# Shaping a minibinder against a helical patch

A leucine lay on the face of a helix, its greasy side chain surrounded by alanines, a valine and a pair of histidines. It belonged to our target, 2-C-methyl-D-erythritol 2,4-cyclodiphosphate synthase from Gammaproteobacteria.

Here was the target: MIRIGHGYDCHRLIDGDRLILGGVEIPFHKKFQAHSDGDVVLHAVIDALLGAAGLGDIGKYFPDNDPRYENASSMGLLSATYQMLKKKKLKVINLDITIIAETPKLAAHKLAMQVNIAHALQMDIQFVNVKAKTNEGMDAIGEGEGIAVHAVVLLCIPIATEFS

And here was the starting design, an 87-residue helical minibinder: QRRSAQALLEVVLEALREGGDDEAAESLAANFRSRGLVDLDPSFRESLIRIIELEIRDEALRERLIRRLRAVPEADLPPSARRQARQ

In silico complex, binder last:
């Protein structure tokens, strides 16, 4: 059985000294306005995975004010989501990610993002794809006020015969 | 374990620099330092081989680098990669 999921997230940029995107630390003169690391890539991926699993959205499981996750990184939240999928015997087939940002340029960081995500989801890296584009100067994202991400995922339930 | 992961990482970083992608090499190196990916199982070597296959277009260079990645001794790999000796 095949399942599709879509996830979306965006975060505002404020003055700072780095971004964390797809688990990659990128030196920059801004940071996300967030209580966590604000990793909008991983948040969109988590949202897509939960959607494909029929489990709702990221806010249901990882509310901003939940003390269980106060010091958790977004990579930690992704790993926790993967454990939920494993318990349901769901396998990740592939993942396609679109990052919408005017700055910084992300081309040099895509491979490291793919490595981090593939590792966390126990996937071959060739099935994790990262795309980056601007919003062409349009709207708040195009004015450089934030970064937005879409993620699309396919899951399956592998057929297995188990006899003791 | 850090030593075996560092050896594999150096092969990939060399490949990226030889391909003229110094910024990607620096990002990947910083990412490995930050993430501490030393506890990767057999997929760690395979992940690095996939990186070479995706990023290096020169076939002779790609083949040479993949041979170097496969030549890293299993005793130097993370513990999960040494789960079973294969003869």
């Amino acid at each position: 059985m095949i399942r599709i999921g879509h996830g979306y997230d965006c975060h505002r940029l404020i003055d700072g000294d780095r971004l964390i995107l797809g688990g990659v630390e990128i030196p920059f003169h801004k940071k996300f306005q967030a209580h966590s690391d604000g990793d909008v890539v991983l948040h969109a991926v988590i949202d897509a995975l939960l959607g494909a699993a029929g489990l709702g959205d990221i806010g249901k499981y990882f509310p901003d004010n939940d003390p269980r996750y106060e010091n958790a990184s977004s990579m930690g939240l992704l790993s926790a989501t993967y454990q939920m999928l494993k318990k349901k015997k769901l396998k990740v087939i592939n993942l396609d990610i679109t990052i919408i940002a005017e700055t910084p340029k992300l081309a040099a960081h895509k491979l490291a993002m793919q490595v981090n995500i593939a590792h966390a989801l126990q996937m071959d890296i060739q099935f994790v794809n990262v795309k980056a584009k601007t919003n062409e100067g349009m709207d708040a994202i195009g004015e450089g006020e934030g970064i937005a991400v879409h993620a699309v995922v396919l899951l399956c339930i592998p057929i297995a015969t188990e006899f003791s | 374990q850090r030593r075996s992961a560092q050896a594999l990482l150096e092969v990939v970083l060399e490949a990226l620099r030889e391909g003229g992608d110094d910024e990607a090499a620096e990002s990947l190196a910083a990412n490995f330092r930050s993430r501490g990916l030393v506890d990767l199982d057999p997929s760690f070597r395979e992940s690095l081989i996939r990186i070479i296959e995706l990023e290096i277009r020169d076939e002779a260079l790609r083949e040479r680098l993949i041979r170097r990645l496969r030549a890293v001794p299993e005793a130097d790999l993370p513990p999960s990669a040494r789960r079973q000796a294969r003869q």

Every structure was predicted and every statement about binding was inferred from those structures; nothing was measured. Each variant was built on the best design up to that point, the current lead, and compared with it. We began with the starting design, which could not be placed reliably on the target.

## Variant 1: E23->D/N31->K

We first shortened an acid and added a positive charge, both in the binder's second helix, where the old residues had no assignable contacts. The prediction flagged a possible affinity loss. This variant had no reliable placement either, so contacts could not explain the result, and it was dropped.

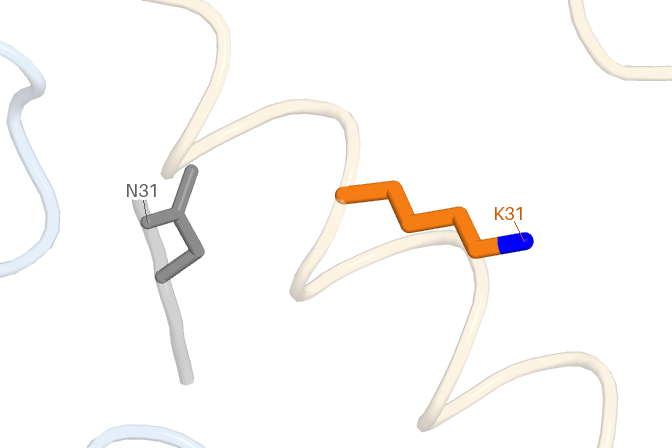
N31->K, with the old binder laid onto the new pose and no target residue near enough to draw; close-ups show old side chains gray, new ones orange and target residues blue. These views use one predicted model apiece and draw its polar contacts as dashes; some don't hold up in repeat predictions, and the text doesn't count them.

## Variant 2: L37->F/L40->V/E55->D

Two loop leucines and a glutamate in the binder's third helix changed next, none with known partners. This variant came out at about parity in predicted affinity. None of the new side chains touched the target consistently, and the starting design stayed.

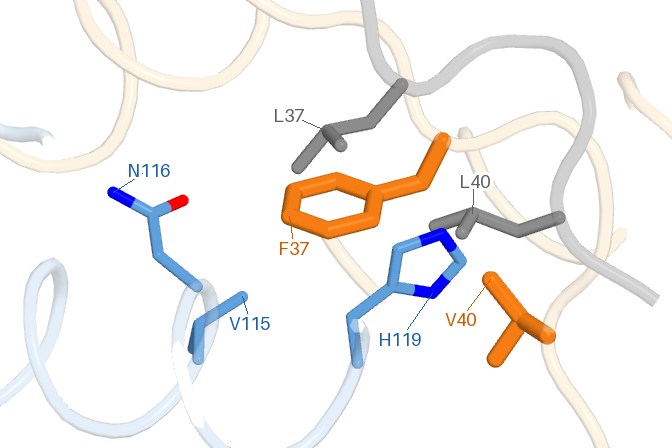
L37->F/L40->V, with target V115, N116 and H119.

## Variant 3: N31->L/R50->K

Here an amide became hydrophobic and an arginine became lysine, again with no dependable contacts beforehand. With N31->L/R50->K, the modelled binder appeared to bind less tightly. Its position remained uncertain, offering no structural reason, and neither substitution was kept.

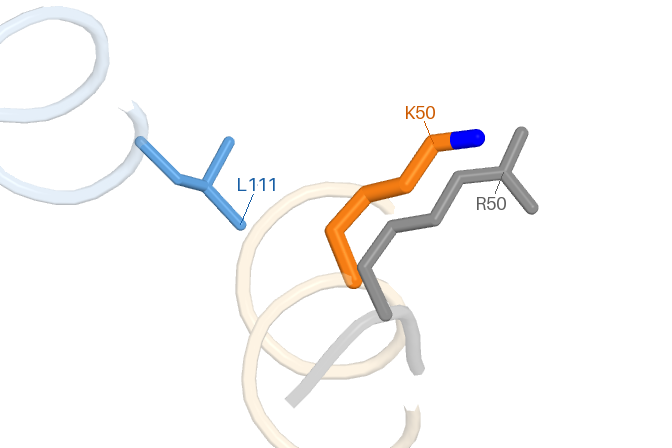
R50->K, with target L111 and the old binder laid onto the new pose.

## Variant 4: S27->E/R35->V

This pair made the binder's second helix more negative, at positions whose partners were undefined. Introducing it decreased predicted affinity. Without a trustworthy complex we could not tell whether charge was responsible, and the current lead stood.

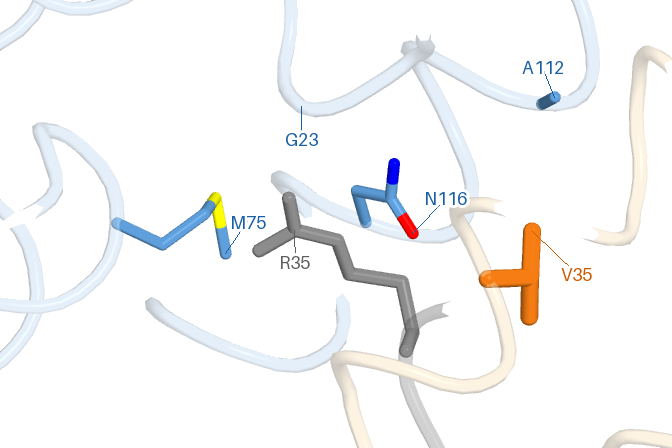
R35->V, with target G23, M75, A112 and N116.

## Variant 5: L16->I/N31->D

In the still unplaced binder, a first-helix leucine became its isomer and N31 became an acid. This variant's affinity was estimated to be lower than the current lead's. It found no settled position that could explain the loss, and was set aside.

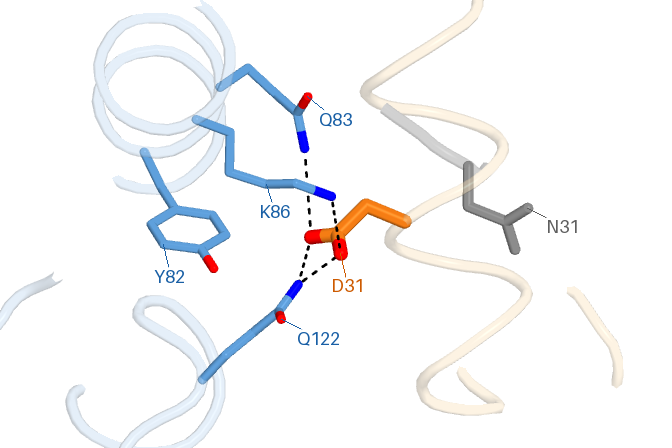
N31->D, with target Y82, Q83, K86 and Q122 and the old binder laid onto the new pose.

## Variant 6: S47->L

A small polar serine in the binder's third helix, with no established contacts, became leucine. It seemed that S47->L left predicted affinity far higher, and this became the current lead.

Now we had an interface to look at, with binder L47 resting against target V115 and I125. Leucine could cover those hydrophobic side chains as serine could not, and it generally favors a helix too. It probably supplied an anchor, and because it came alone, the credit was its own.

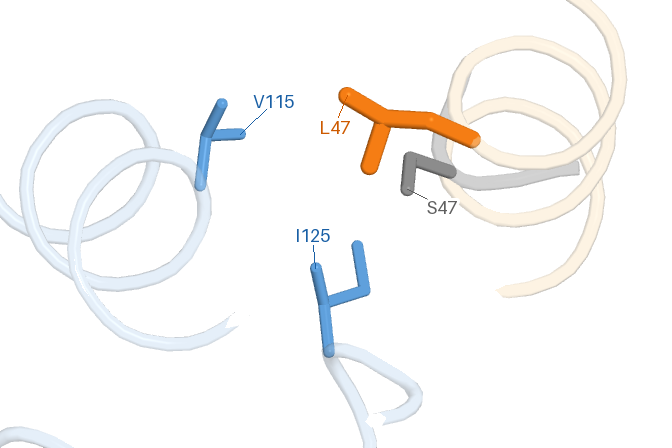
S47->L, with target V115 and I125.

## Variant 7: L28->F/R50->K

Binder L28, which became phenylalanine, had nestled against target L111 and A112. Binder R50, which became lysine, had lain along target D124, I125 and Q126, forming a salt bridge with D124. The prediction flagged a possible large affinity loss, and the pair was rejected.

The binder no longer docked convincingly. The ring may have been too bulky for the target helix, or lysine may have lacked arginine's reach and broad hydrogen-bonding group. We could not separate the two.

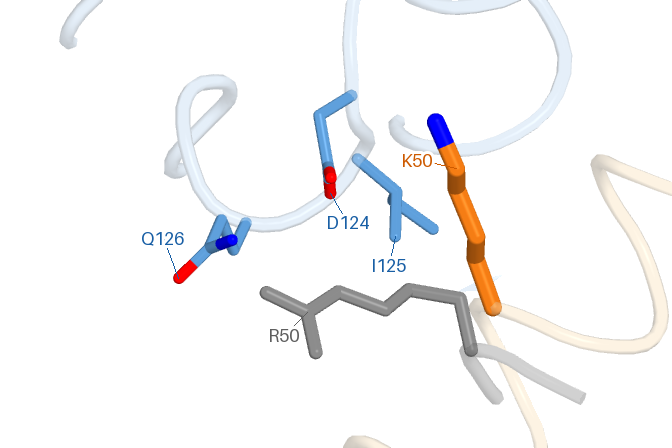
R50->K, with target D124, I125 and Q126.

## Variant 8: A24->T/S34->R

Two small residues of the binder's second helix grew larger. A24 had only grazed target A108, and S34 had no lasting partner. This variant gave a predicted affinity gain, and both substitutions were carried forward.

Binder T24 reached target L111, while binder R34 hydrogen-bonded to the backbone of target G23 and lay against target E25. Threonine plausibly added cover for the leucine, and arginine brought a long, positive side chain to an acidic neighbor. Either or both could have helped.

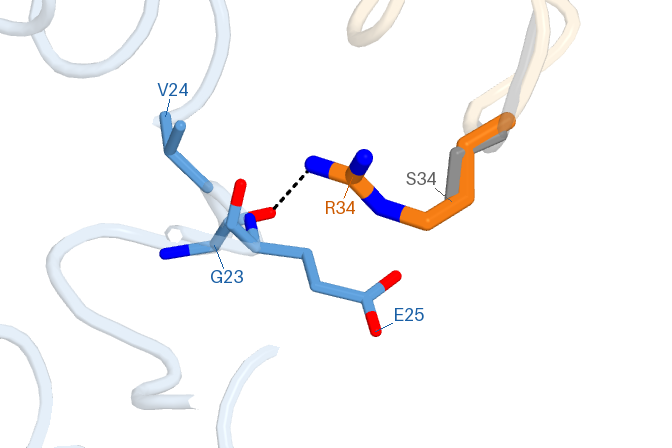
S34->R, with target G23, V24 and E25.

## Variant 9: G19->Q/N31->T/I51->V

These substitutions fell in three binder helices. G19 had no regular contact, N31 had met target A112 and hydrogen-bonded to target N116, and I51 had leaned on target L111. With all three, the modelled binder appeared to bind more tightly, and it became the current lead.

Binder Q19 stayed off the target, V51 still met target L111, and T31 merely brushed target G23, V24, A112 and N116. Elsewhere, binder L28 exchanged target L111 for V115, binder L47 gained target H119, and binder R50 and L54 left target I125. Perhaps a small resettling outweighed the lost hydrogen bond, or replacing glycine steadied the first helix. No single substitution could be credited.

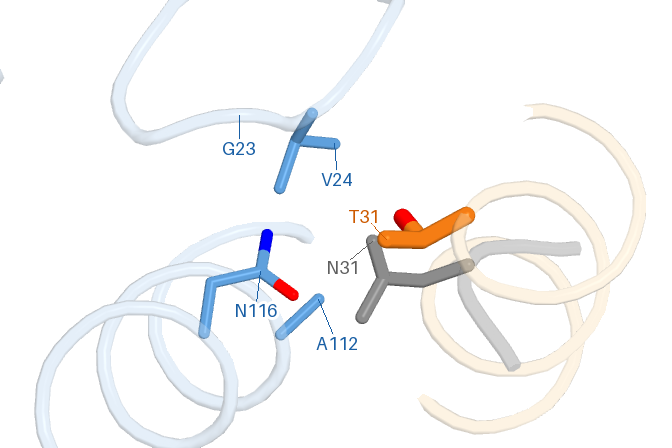
N31->T, with target G23, V24, A112 and N116.

## Variant 10: L47->Q/R50->T

Two residues of the binder's third helix became neutral and polar. L47 had covered target V115, A118 and H119, and R50 had paired with target D124. Introducing L47->Q/R50->T sharply decreased predicted affinity, so the current lead stayed.

Both new residues touched target I125 instead, and the salt bridge vanished. Binder L28 slid from target A112 and V115 to L111, binder R34 left target E25, and binder R35 met target H119. Losing a hydrophobic anchor and a charge pair together probably unsettled the whole interface.

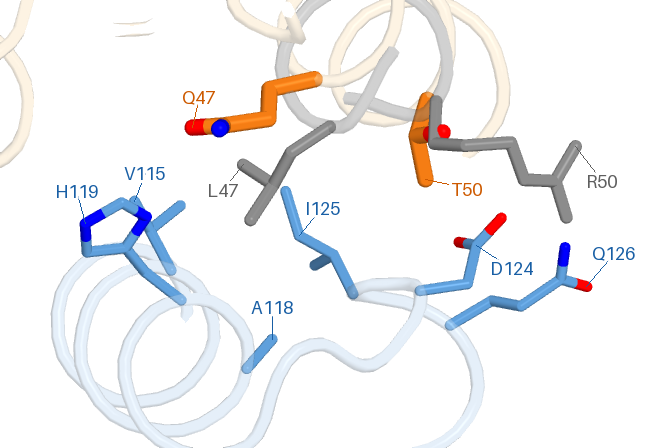
L47->Q/R50->T, with target V115, A118, H119, D124, I125 and Q126.

## Variant 11: E55->Q

Binder E55 had rested against target L111, and glutamine preserved its size while removing its charge. The variant's affinity was estimated to be far lower than the current lead's, and it was discarded.

The binder sat differently, with Q55 against target I125 and hydrogen-bonded to that residue's backbone and to target D124. Glutamate's charge may have discouraged this arrangement by repelling D124. New hydrogen bonds, then, did not guarantee a better design.

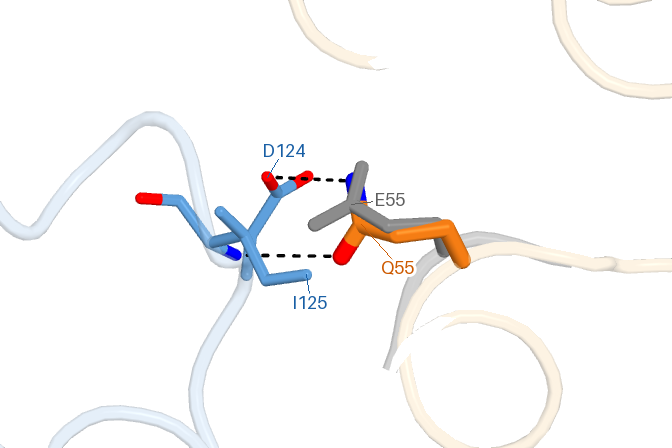
E55->Q, with target D124 and I125 and the old binder laid onto the new pose.

## Variant 12: T24->V/D39->S

Binder T24, which had touched target L111, traded its hydroxyl for a methyl. The binder's loop residue D39, which had skimmed target H119, became serine. The pair seemed to leave predicted affinity lower, and was not kept.

Binder V24 contacted target A108 and L111, and binder T31 and L54 picked up target A112 and I125, respectively. However, binder L47 lost target V115. That central contact may have mattered more than the additions, though we could not say which substitution disturbed it.

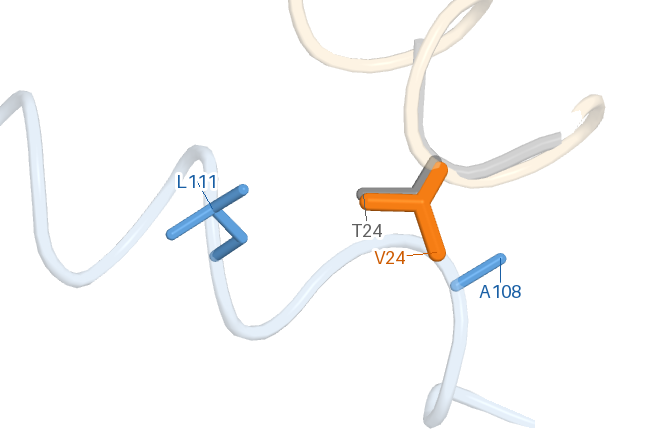
T24->V, with target A108 and L111.

## Variant 13: L37->F/L65->S

A loop leucine became aromatic, and a leucine in the binder's fourth helix became polar. Neither had engaged the target steadily. The prediction flagged a possible affinity gain, and this became the current lead.

Neither new residue engaged it steadily either, so contacts did not explain the gain. An effect on the binder's own fold was conceivable, but L37->F had also appeared in the neutral second variant, and neither substitution was tested alone.

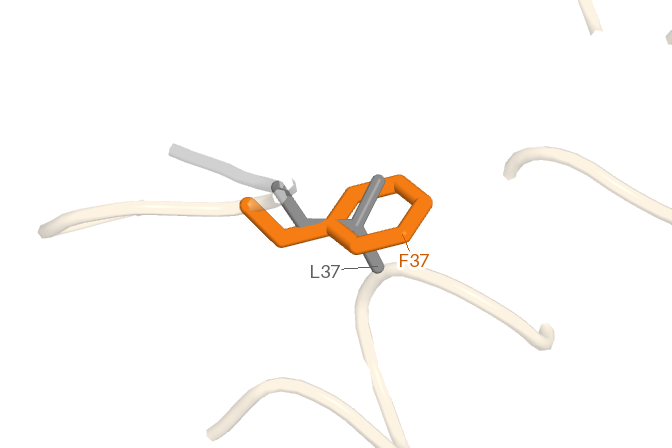
L37->F, with no target residue near enough to draw.

## Variant 14: L28->V/T31->Q/R34->S

All three substitutions lay along the binder's second helix. L28 had covered target A112 and V115, and T31 had lightly touched target G23, V24, A112 and N116. R34 had formed a salt bridge with target E25, despite the nearby positive charge of target R18. This variant gave a large predicted affinity loss and was rejected.

No reliable placement survived. Valine may have been too short, glutamine too large, or serine unable to replace the salt bridge; their effects were entangled.

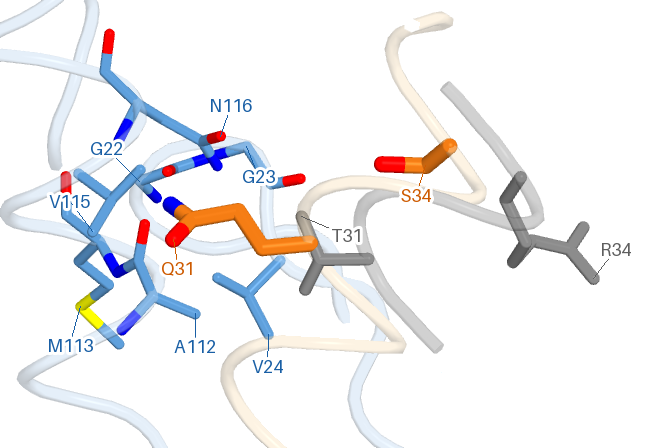
T31->Q/R34->S, with target G22, G23, V24, A112, M113, V115 and N116 and the variant laid onto the earlier design's pose.

## Variant 15: E23->D/E55->P

Binder E23, just within reach of target A108, was shortened, and binder E55, against target L111, became proline. With E23->D/E55->P, the modelled binder appeared to bind far less tightly, and the current lead held.

Binder D23 still grazed target A108, but P55 made only glancing contact with target L111. Proline was the likelier culprit, though not an isolated one, since it removed the charge and could distort the third helix.

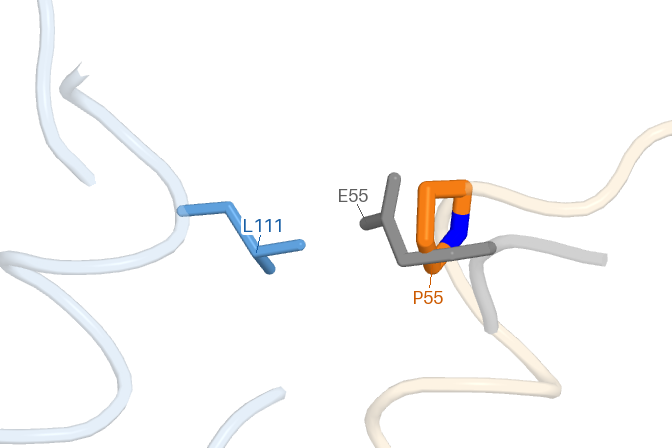
E55->P, with target L111.

## Variant 16: T24->V/T31->D/R34->Y

Back in the binder's second helix, these substitutions replaced T24 against target L111, the lightly touching T31, and R34, the partner of target E25. Introducing them greatly decreased predicted affinity, and none was retained.

Binder V24 met target A108 and L111. Binder D31 met target V24 and A112 and hydrogen-bonded to N116, while binder Y34 lay on target I20 and E25. Even binder E23 settled against target A108. Yet the salt bridge to E25 was gone, and binder L28 and L47 both lost target V115, which probably cost more than those additions returned.

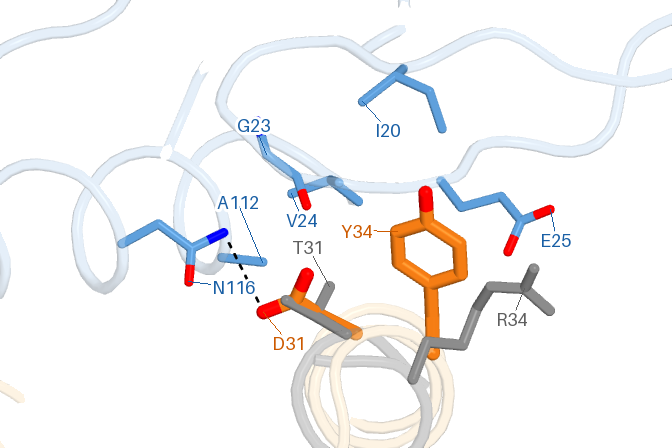
T31->D/R34->Y, with target I20, G23, V24, E25, A112 and N116.

## Variant 17: T31->I/S43->N

Two lightly engaged binder residues were enlarged: T31, beside target G23, V24, A112 and N116, and S43 in the third helix, beside target H119 and Q122. This variant's affinity was estimated to be lower than the current lead's, so it was dropped.

Binder I31 pressed against target A112, V115 and N116, and binder N43 and D41 hydrogen-bonded to target Q122 and H119, respectively. Meanwhile, binder R34 came away from target E25, and binder R35 lost its hydrogen bond to target N116. Isoleucine may have crowded those arginines, although it was not tested alone.

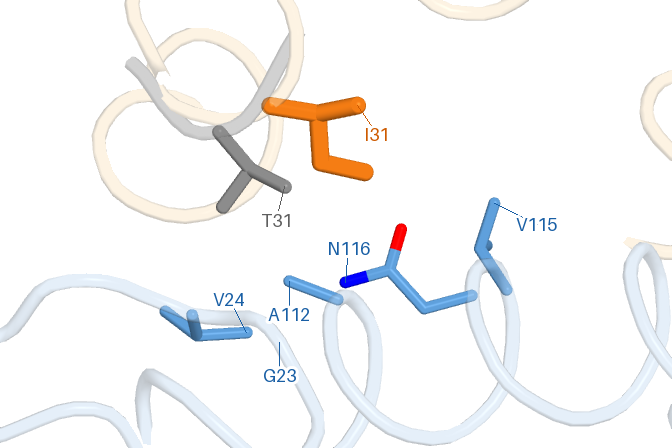
T31->I, with target G23, V24, A112, V115 and N116.

## What the target wanted

The best design was variant 13, predicted to bind far better than the start. It carried G19->Q/A24->T/N31->T/S34->R/L37->F/S47->L/I51->V/L65->S, and its interface was modelled with confidence.

Here was its sequence: QRRSAQALLEVVLEALREQGDDETAESLAATFRRRGFVDLDPSFRELLIRVIELEIRDEALRERSIRRLRAVPEADLPPSARRQARQ

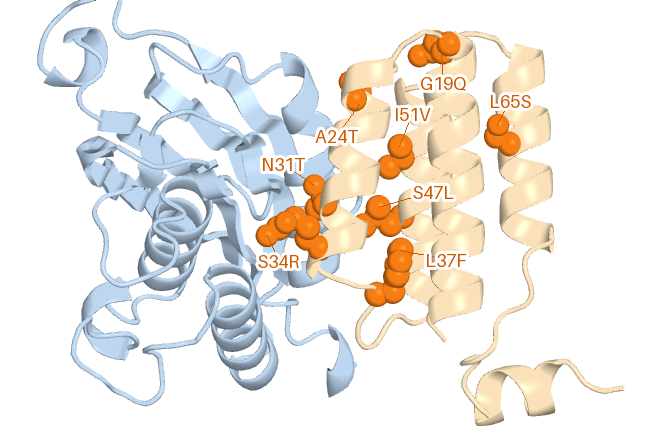
The whole final complex, with the target pale blue, the binder pale orange and side chains that differ from the start as orange spheres.

Above all, the predictions favored hydrophobic cover for the target helix. Binder L47, the only individually demonstrated gain, lay over target V115, A118 and H119. Binder L28 and F32 joined it at V115, and binder F44 at H119. Our opening leucine, target L111, was surrounded by binder L16, T24, V51 and E55, with glutamate strongly preferred to glutamine at that last position.

Around this center, the favored design placed long, positive side chains against acids: binder R34 with target E25, and binder R50 with target D124. Binder S27 and R35 hydrogen-bonded to target H109 and N116, respectively, and binder L54 rested on target Q126. A modest threonine seemed to suit binder position 31, although that preference, like those for the arginines, came from combined substitutions.

The predictions went against variants that resized binder L28, made position 47 polar, replaced the salt-bridging arginines, or put glutamine or proline at 55. They favored keeping target V115 covered and both salt bridges intact over adding contacts at their expense.